# Designing a nanobody against a HypC-family chaperone

The nanobody covers a surface made of the target's N-terminal segment, a helical stretch bearing acidic and hydrophobic side chains, and the C-terminal tail. The target is a bacterial hydrogenase formation chaperone of the HypC/HybG/HupF family. Nothing here was tested in a lab: structures and binding effects alike are computed.

Target sequence: MCLTIPKKVIEIRGGGIVVAEDIRGDRQEFKTIVQLEIGDYVATQQNMVIQKMEKEEAEEIFDMINSKGDF

Starting nanobody: EVQLVESGGGLVQPGGSLRLSCAASGSLGLIYNQAWYRQAPGKGRELVAGITILGDTEYADSVKGRFTISRDNAKNTLYLQMNSLRPEDTAVYYCAFSVYYYGLRRLEKYWGQGTLVTVSS

Predicted starting complex, target first:
């Protein structure tokens, strides 16, 4: 099962729904059973939150994506 | 663990075309960068084409304009379309995926077993 690039929670809508923003600034609703707060980072699959992520790990992934890495 | 399986190699005449596939299975994390390499007899392994997690592509000068890397993220499959093949393209072609595992904070590189491409009259 392939996970996506981490997203940042920008809104809590209740009823197990949050809005999260991807690296490009695009926003999407996600279903979640994990307790989340605005500013949390999440890994997602389709329209579901799969797990909450540590901020430092999410930032590491963003740094990796933004740098020109070797193949 | 991830397994990469290449397919699509074979014998083809100069000027011909082949399409290589690389299917990934197993415990897939975040698929980061993906690439095709080749190794001709008596030579080192060289990068042929790469595609970043964001979709940016890179090609060896020797294959620009003839080869195209692409992928199907839904199938976790990487492709190499090889057109206008030349005898010097003869090599074993390998795919490689770099995969990042959340929590472990570790980037792992996986290699396929290789698929032989022979370009000969």
């Amino acid at each position: 099962m392939c996970l996506t690039i981490p997203k940042k929670v920008i809104e809590i809508r209740g009823g197990g729904i949050v809005v999260a923003e991807d690296i490009r600034g695009d926003r999407q609703e996600f279903k979640t059973i994990v307790q989340l707060e605005i500013g949390d980072y999440v890994a997602t699959q389709q329209n579901m939150v799969i797990q909450k992520m540590e901020k430092e790990e999410a930032e590491e992934i963003f740094d990796m994506i933004n740098s020109k890495g070797d193949f | 663990e991830v397994q990469l399986v290449e397919s699509g190699g074979g014998l083809v005449q100069p000027g011909g075309s082949l399409r290589l596939s690389c299917a990934a299975s197993g415990s897939l994390g975040l698929i980061y960068n993906q690439a095709w390499y080749r190794q001709a007899p008596g030579k080192g392994r060289e990068l042929v084409a790469g595609i970043t997690i964001l979709g940016d592509t890179e090609y060896a000068d020797s294959v620009k304009g003839r080869f195209t890397i692409s992928r199907d993220n839904a199938k976790n499959t990487l492709y190499l379309q090889m057109n206008s093949l030349r005898p010097e393209d003869t090599a074993v072609y390998y795919c490689a995926f770099s995969v990042y595992y959340y929590g472990l904070r570790r980037l792992e590189k996986y290699w396929g077993q290789g698929t032989l491409v022979t370009v000969s009259s």

Numbering is sequential along each chain, including the nanobody. Each trial mutates the running best and is compared with it. Residues belong to the nanobody unless marked as the target's.

Trial 1. What does Gly50 to Lys do in CDR2? Prediction: it is expected to reduce affinity. Glycine only brushes target Phe71, and the long, charged lysine adds just a glancing contact with target Gly69. Contacts around that phenylalanine reshuffle, and framework Tyr37 loses its hydrogen bond to the backbone there, suggesting that lysine disturbs the tail's seating.

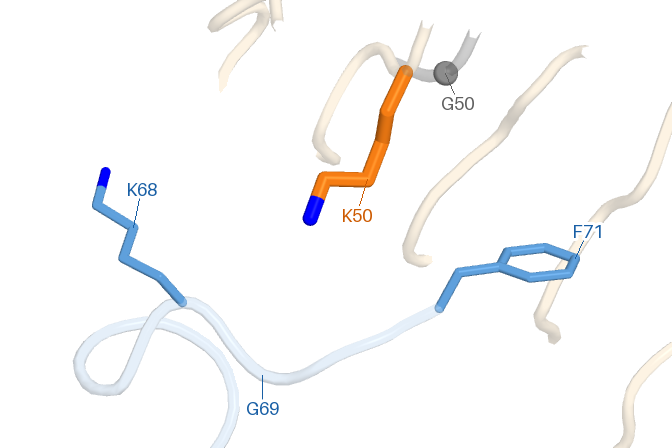
Gly50 to Lys near target Lys68, Gly69 and Phe71, with the old side chain gray, the new one orange and target residues blue. Here and below, any dashes link polar atoms that lie close in one sampled model; only those that persist from model to model count as bonds in the text.

Trial 2. How does Leu107 to Phe fare in CDR3? Prediction: it ranks worse. Both side chains rest against target Met64, and Asn33 and Tyr102 even gain contacts, so the contacts leave this result unexplained.

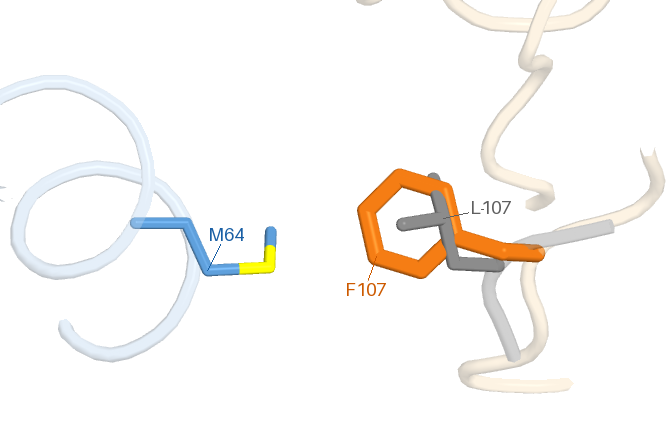
Leu107 to Phe beside target Met64.

Trial 3. What about Ile53 to Thr in CDR2 with Tyr100 to Phe in CDR3? Prediction: the pair is expected to hurt. Threonine keeps target Ile5 but loses target Ile65. Phenylalanine still meets target Ile61 and Met64 but, lacking a hydroxyl, cannot hydrogen-bond to target Glu57, which Gly103 and Arg105 also release. Either mutation could be responsible.

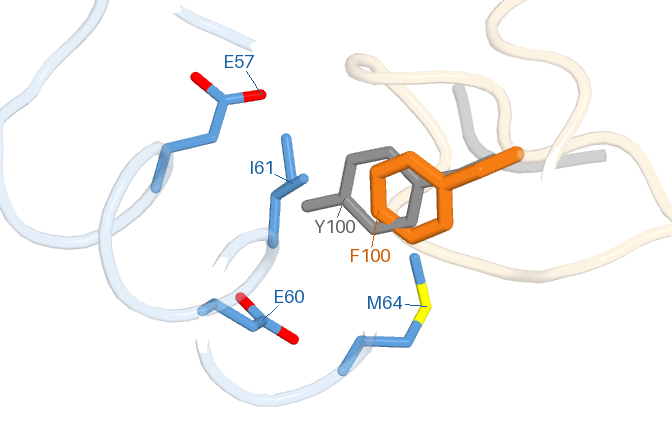
Tyr100 to Phe with target Glu57, Glu60, Ile61 and Met64.

Trial 4. What happens with Tyr32 to Trp in CDR1? Prediction: it ranks about the same, and the running best stays. Tyrosine lies against target Met64 and Ile65 and hydrogen-bonds to the former's backbone. Tryptophan gives up that bond and reaches target Ile61, while Ile53 loses target Ile65. The gains and losses may cancel.

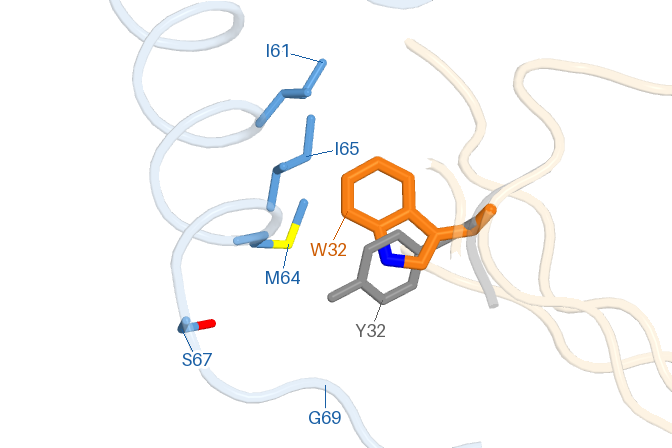
Tyr32 to Trp with target Ile61, Met64, Ile65, Ser67 and Gly69.

Trial 5. And Tyr32 to Asn together with Tyr100 to Gln? Prediction: this design is predicted to bind much more weakly. The model cannot place it reliably, so its contacts are unknown. The two rings had covered target Ile61, Met64 and Ile65, a greasy patch that smaller polar amides probably suit poorly.

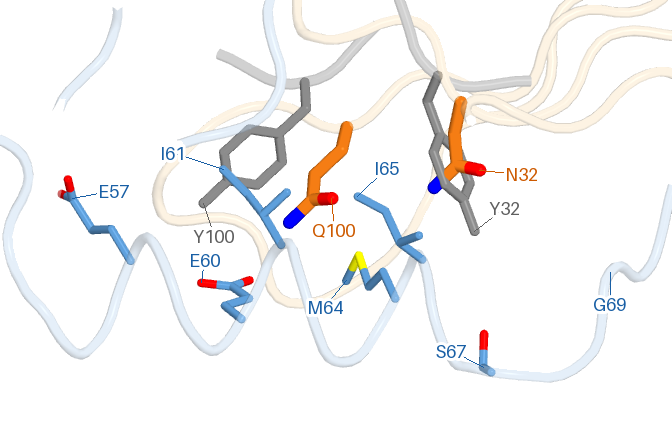
Tyr100 to Gln and Tyr32 to Asn with target Glu57, Glu60, Ile61, Met64, Ile65, Ser67 and Gly69.

Trial 6. What comes of Ala35 to Trp in CDR1 and Arg105 to Tyr in CDR3? Prediction: together they rank worse. Again, no trustworthy binding geometry emerges. Tryptophan might crowd target Phe71, which alanine touches, and tyrosine cannot reproduce arginine's salt bridge with target Glu60.

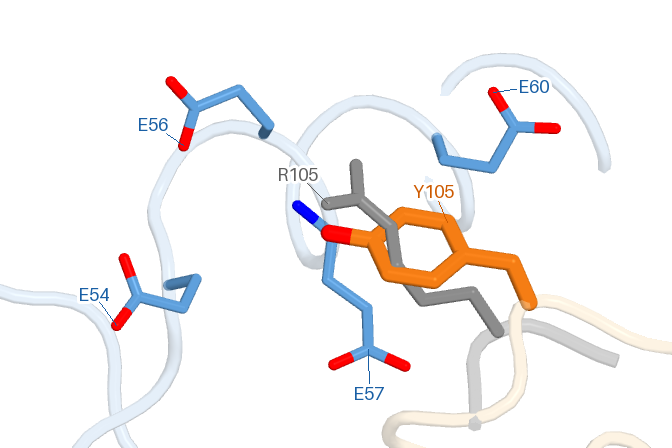
Arg105 to Tyr near target Glu54, Glu56, Glu57 and Glu60.

Trial 7. How do Thr52 to Trp in CDR2 and Tyr100 to Trp perform? Prediction: they are expected to enhance affinity, and both enter the running best. Threonine touched only target Phe71, whereas Trp52 also reaches target Lys68 and hydrogen-bonds to the target's Gly69 backbone. Trp100 retains tyrosine's contacts, including the hydrogen bond to target Glu57, and adds target Glu60. Nearby, Asp56 forms a salt bridge with target Lys68. Tryptophan's broad ring and hydrogen-bond donor plausibly suit both sites, though their contributions cannot be separated.

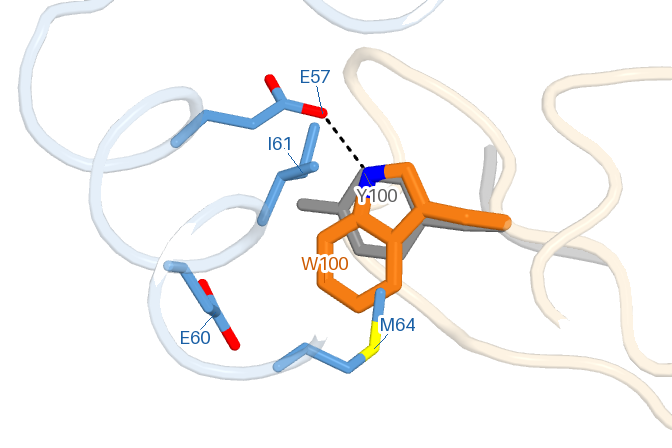
Tyr100 to Trp with target Glu57, Glu60, Ile61 and Met64.

Trial 8. What follows from Gly29 to Ser in CDR1? Prediction: it is predicted to stabilize the complex and is carried forward. Glycine merely grazes target Cys2 and Leu3, while serine forms a backbone-to-backbone hydrogen bond with the latter. Since that bond needs no side chain, serine may act by steadying the loop in a suitable shape.

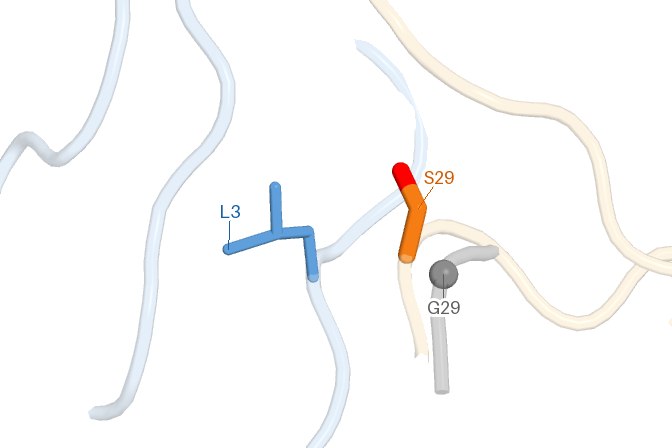
Gly29 to Ser beside target Leu3.

Trial 9. What about Leu28 to Met in CDR1 with Lys109 to Met in CDR3? Prediction: weaker binding is expected. Leucine's contact with target Cys2 fades to a light touch. Met109, with no amino group, loses lysine's hydrogen bond to the target's Phe71 backbone, and Asn33 swaps its backbone partner from target Asp70 to Gly69. Both ends of the target may be held more loosely.

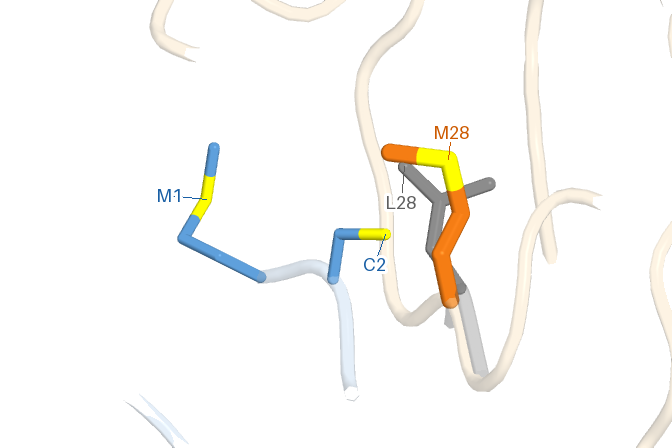
Leu28 to Met near target Met1 and Cys2.

Trial 10. How do Leu28 to Phe and Lys109 to Arg compare? Prediction: they rank worse than the running best. Phenylalanine keeps target Cys2, and arginine keeps the hydrogen bond to target Phe71. Tyr37 loses its packing against target Phe71, and Tyr102 its contact with target Pro6, but these indirect changes offer no firm explanation.

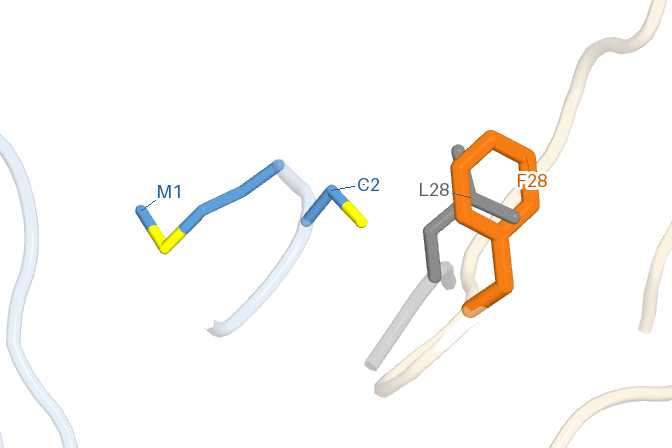
Leu28 to Phe near target Met1 and Cys2.

Trial 11. What is the effect of Tyr32 to Ser with Tyr102 to Asn in CDR3? Prediction: a large loss of affinity is expected. Serine keeps only target Met64. Tyr102 had nestled among target Leu3, Pro6, Ala43, Met53 and Ile61, hydrogen-bonding to the target's Thr4 backbone; asparagine retains just target Leu3 and Ile61. Ser29's hydrogen bond also goes. Shrinking both rings probably leaves hydrophobic surface poorly covered.

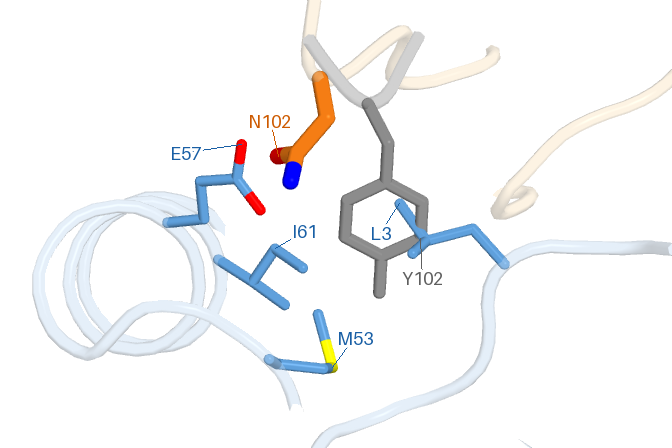
Tyr102 to Asn with target Leu3, Met53, Glu57 and Ile61, the old binder overlaid on the new pose.

Trial 12. How about Leu30 to Met in CDR1 and Arg105 to Asn? Prediction: the combination is predicted to destabilize the complex. Methionine preserves leucine's contacts with target Thr4, Ile5 and Ile61. Short, neutral asparagine still meets target Glu57 but loses target Glu56 and the salt bridge to target Glu60. That makes it the likelier cause, although neither mutation is tried alone.

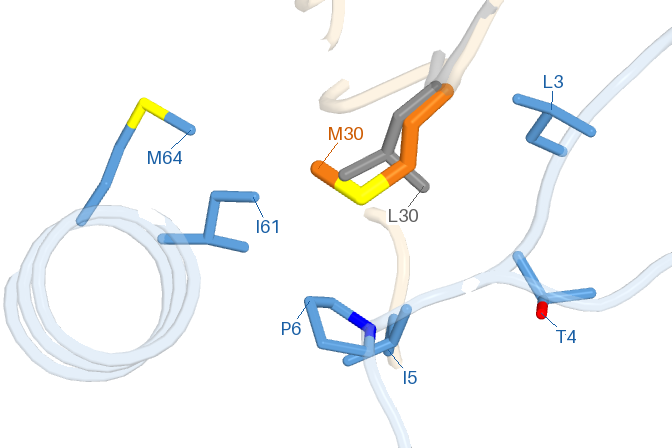
Leu30 to Met with target Leu3, Thr4, Ile5, Pro6, Ile61 and Met64.

Trial 13. What happens when Trp52 to Thr accompanies Arg105 to His? Prediction: the design is predicted to bind more weakly. Threonine keeps target Phe71 but gives up target Lys68 and Gly69, and Tyr32 and Asn33 lose hydrogen bonds to the tail. Histidine, usually uncharged, offers target Glu60 a hydrogen bond in place of a salt bridge and drops target Glu56. Both changes could contribute.

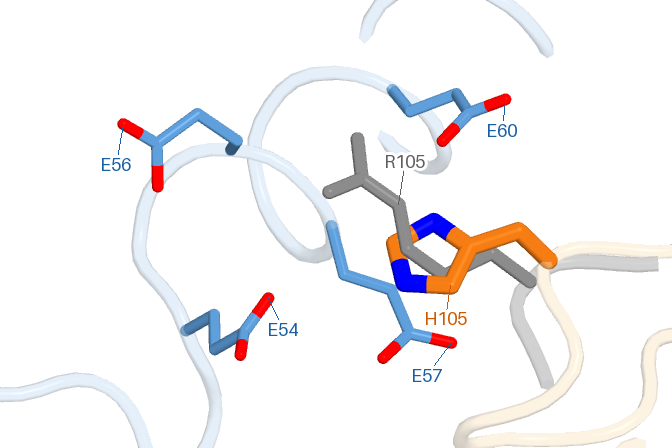
Arg105 to His near target Glu54, Glu56, Glu57 and Glu60.

Trial 14. What does Tyr102 to Ile do alone? Prediction: it ranks far worse. Isoleucine touches target Leu3, Glu57 and Ile61 but misses target Pro6, Ala43 and Met53, and the hydrogen bond to target Thr4 disappears. Hydrophobicity alone seems insufficient here: the site apparently needs tyrosine's reach, its hydroxyl, or both.

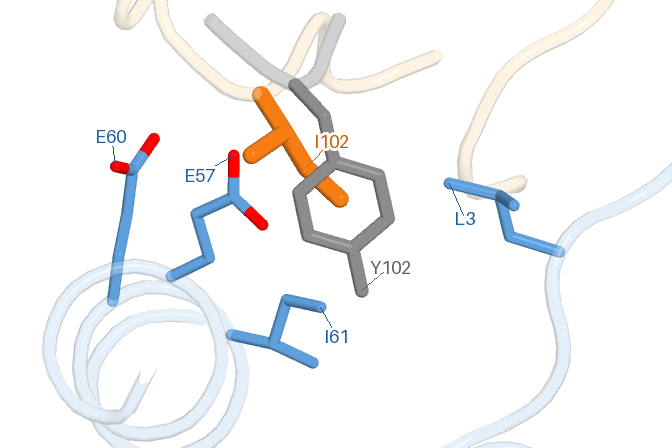
Tyr102 to Ile with target Leu3, Glu57, Glu60 and Ile61, the old binder overlaid on the new pose.

Trial 15. And Ala35 to Ile? Prediction: this mutation is expected to hurt. Alanine sits against target Phe71, yet the larger isoleucine makes no consistent target contact. Tyr37 loses that phenylalanine while Ser98 and Lys109 now press against it, suggesting that the added bulk displaces the tail.

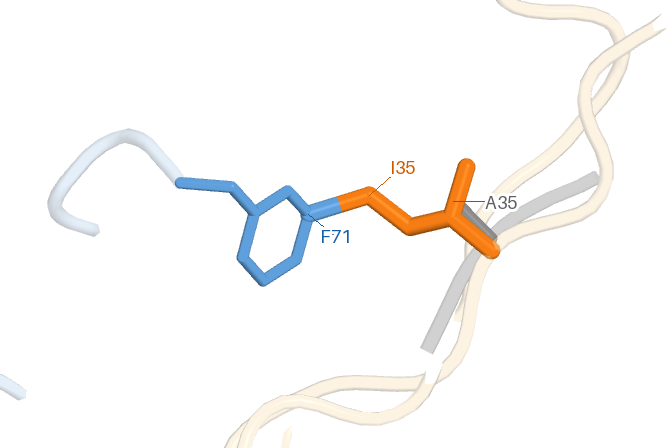
Ala35 to Ile near target Phe71.

Trial 16. How does Ile31 to Pro play out in CDR1? Prediction: it is expected to reduce affinity sharply. Isoleucine's contact with target Cys2 vanishes, and proline finds no lasting partner. That hardly explains so large an effect; proline's rigid backbone may also strain the loop.

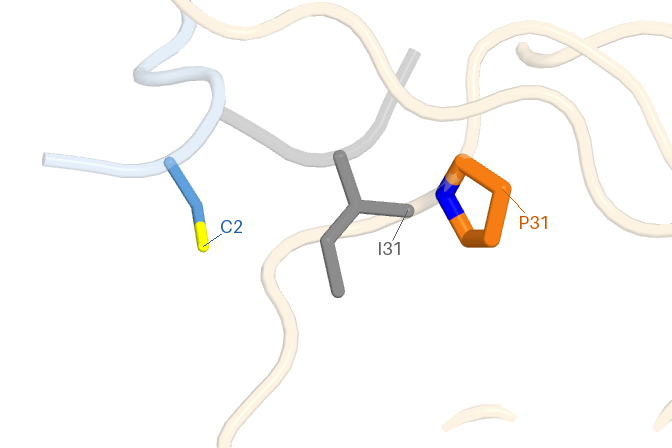
Ile31 to Pro near target Cys2.

Trial 17. What of Tyr32 to Phe with Ser98 to Leu in CDR3? Prediction: the pair is predicted to bind more tightly and joins the running best. Phenylalanine forgoes hydrogen bonds to the target's Met64 and Gly69 backbones but covers target Ile61 as well as Met64 and Ile65. Leucine meets target Phe71, where serine had no stable contact, though Tyr37 loses its packing there. Added hydrophobic contact may outweigh these losses, but neither mutation can take sole credit.

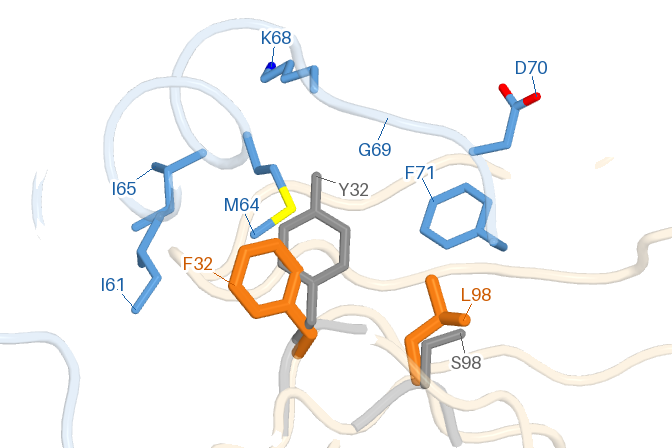
Tyr32 to Phe and Ser98 to Leu with target Ile61, Met64, Ile65, Lys68, Gly69, Asp70 and Phe71.

The best design overall carries Gly29 to Ser, Tyr32 to Phe, Thr52 to Trp, Ser98 to Leu and Tyr100 to Trp. It ranks far better than the start, and its interface is predicted with confidence.

Final nanobody: EVQLVESGGGLVQPGGSLRLSCAASGSLSLIFNQAWYRQAPGKGRELVAGIWILGDTEYADSVKGRFTISRDNAKNTLYLQMNSLRPEDTAVYYCAFLVWYYGLRRLEKYWGQGTLVTVSS

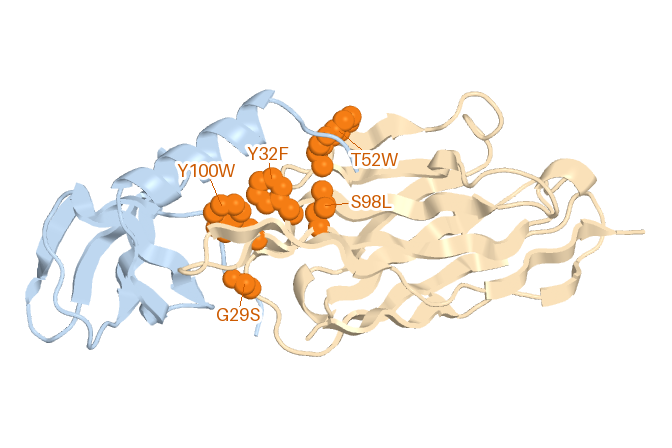
The final complex, with the target pale blue, the nanobody pale orange and side chains that differ from the start as orange spheres.

What does this target want from a binder? Near its N-terminus, the predictions favor Tyr102 reaching in among hydrophobic residues, with Ser29 bonding to the backbone and Ile31 against target Cys2. Along the helix, they favor aromatic rings at nanobody positions 32 and 100 over target Ile61, Met64 and Ile65, plus positively charged Arg105 facing the glutamates, though arginine is only replaced in paired mutations.

At the tail, they favor surrounding target Phe71 with Trp52, Leu98 and a small Ala35, while Asn33, Tyr37 and Lys109 hydrogen-bond to the backbone. Support for Trp52 and Leu98 likewise comes from pairs. The predictions argue against small polar replacements for the aromatic rings, isoleucine at position 102, bulk at 35, lysine at 50, phenylalanine at 107 and proline at 31.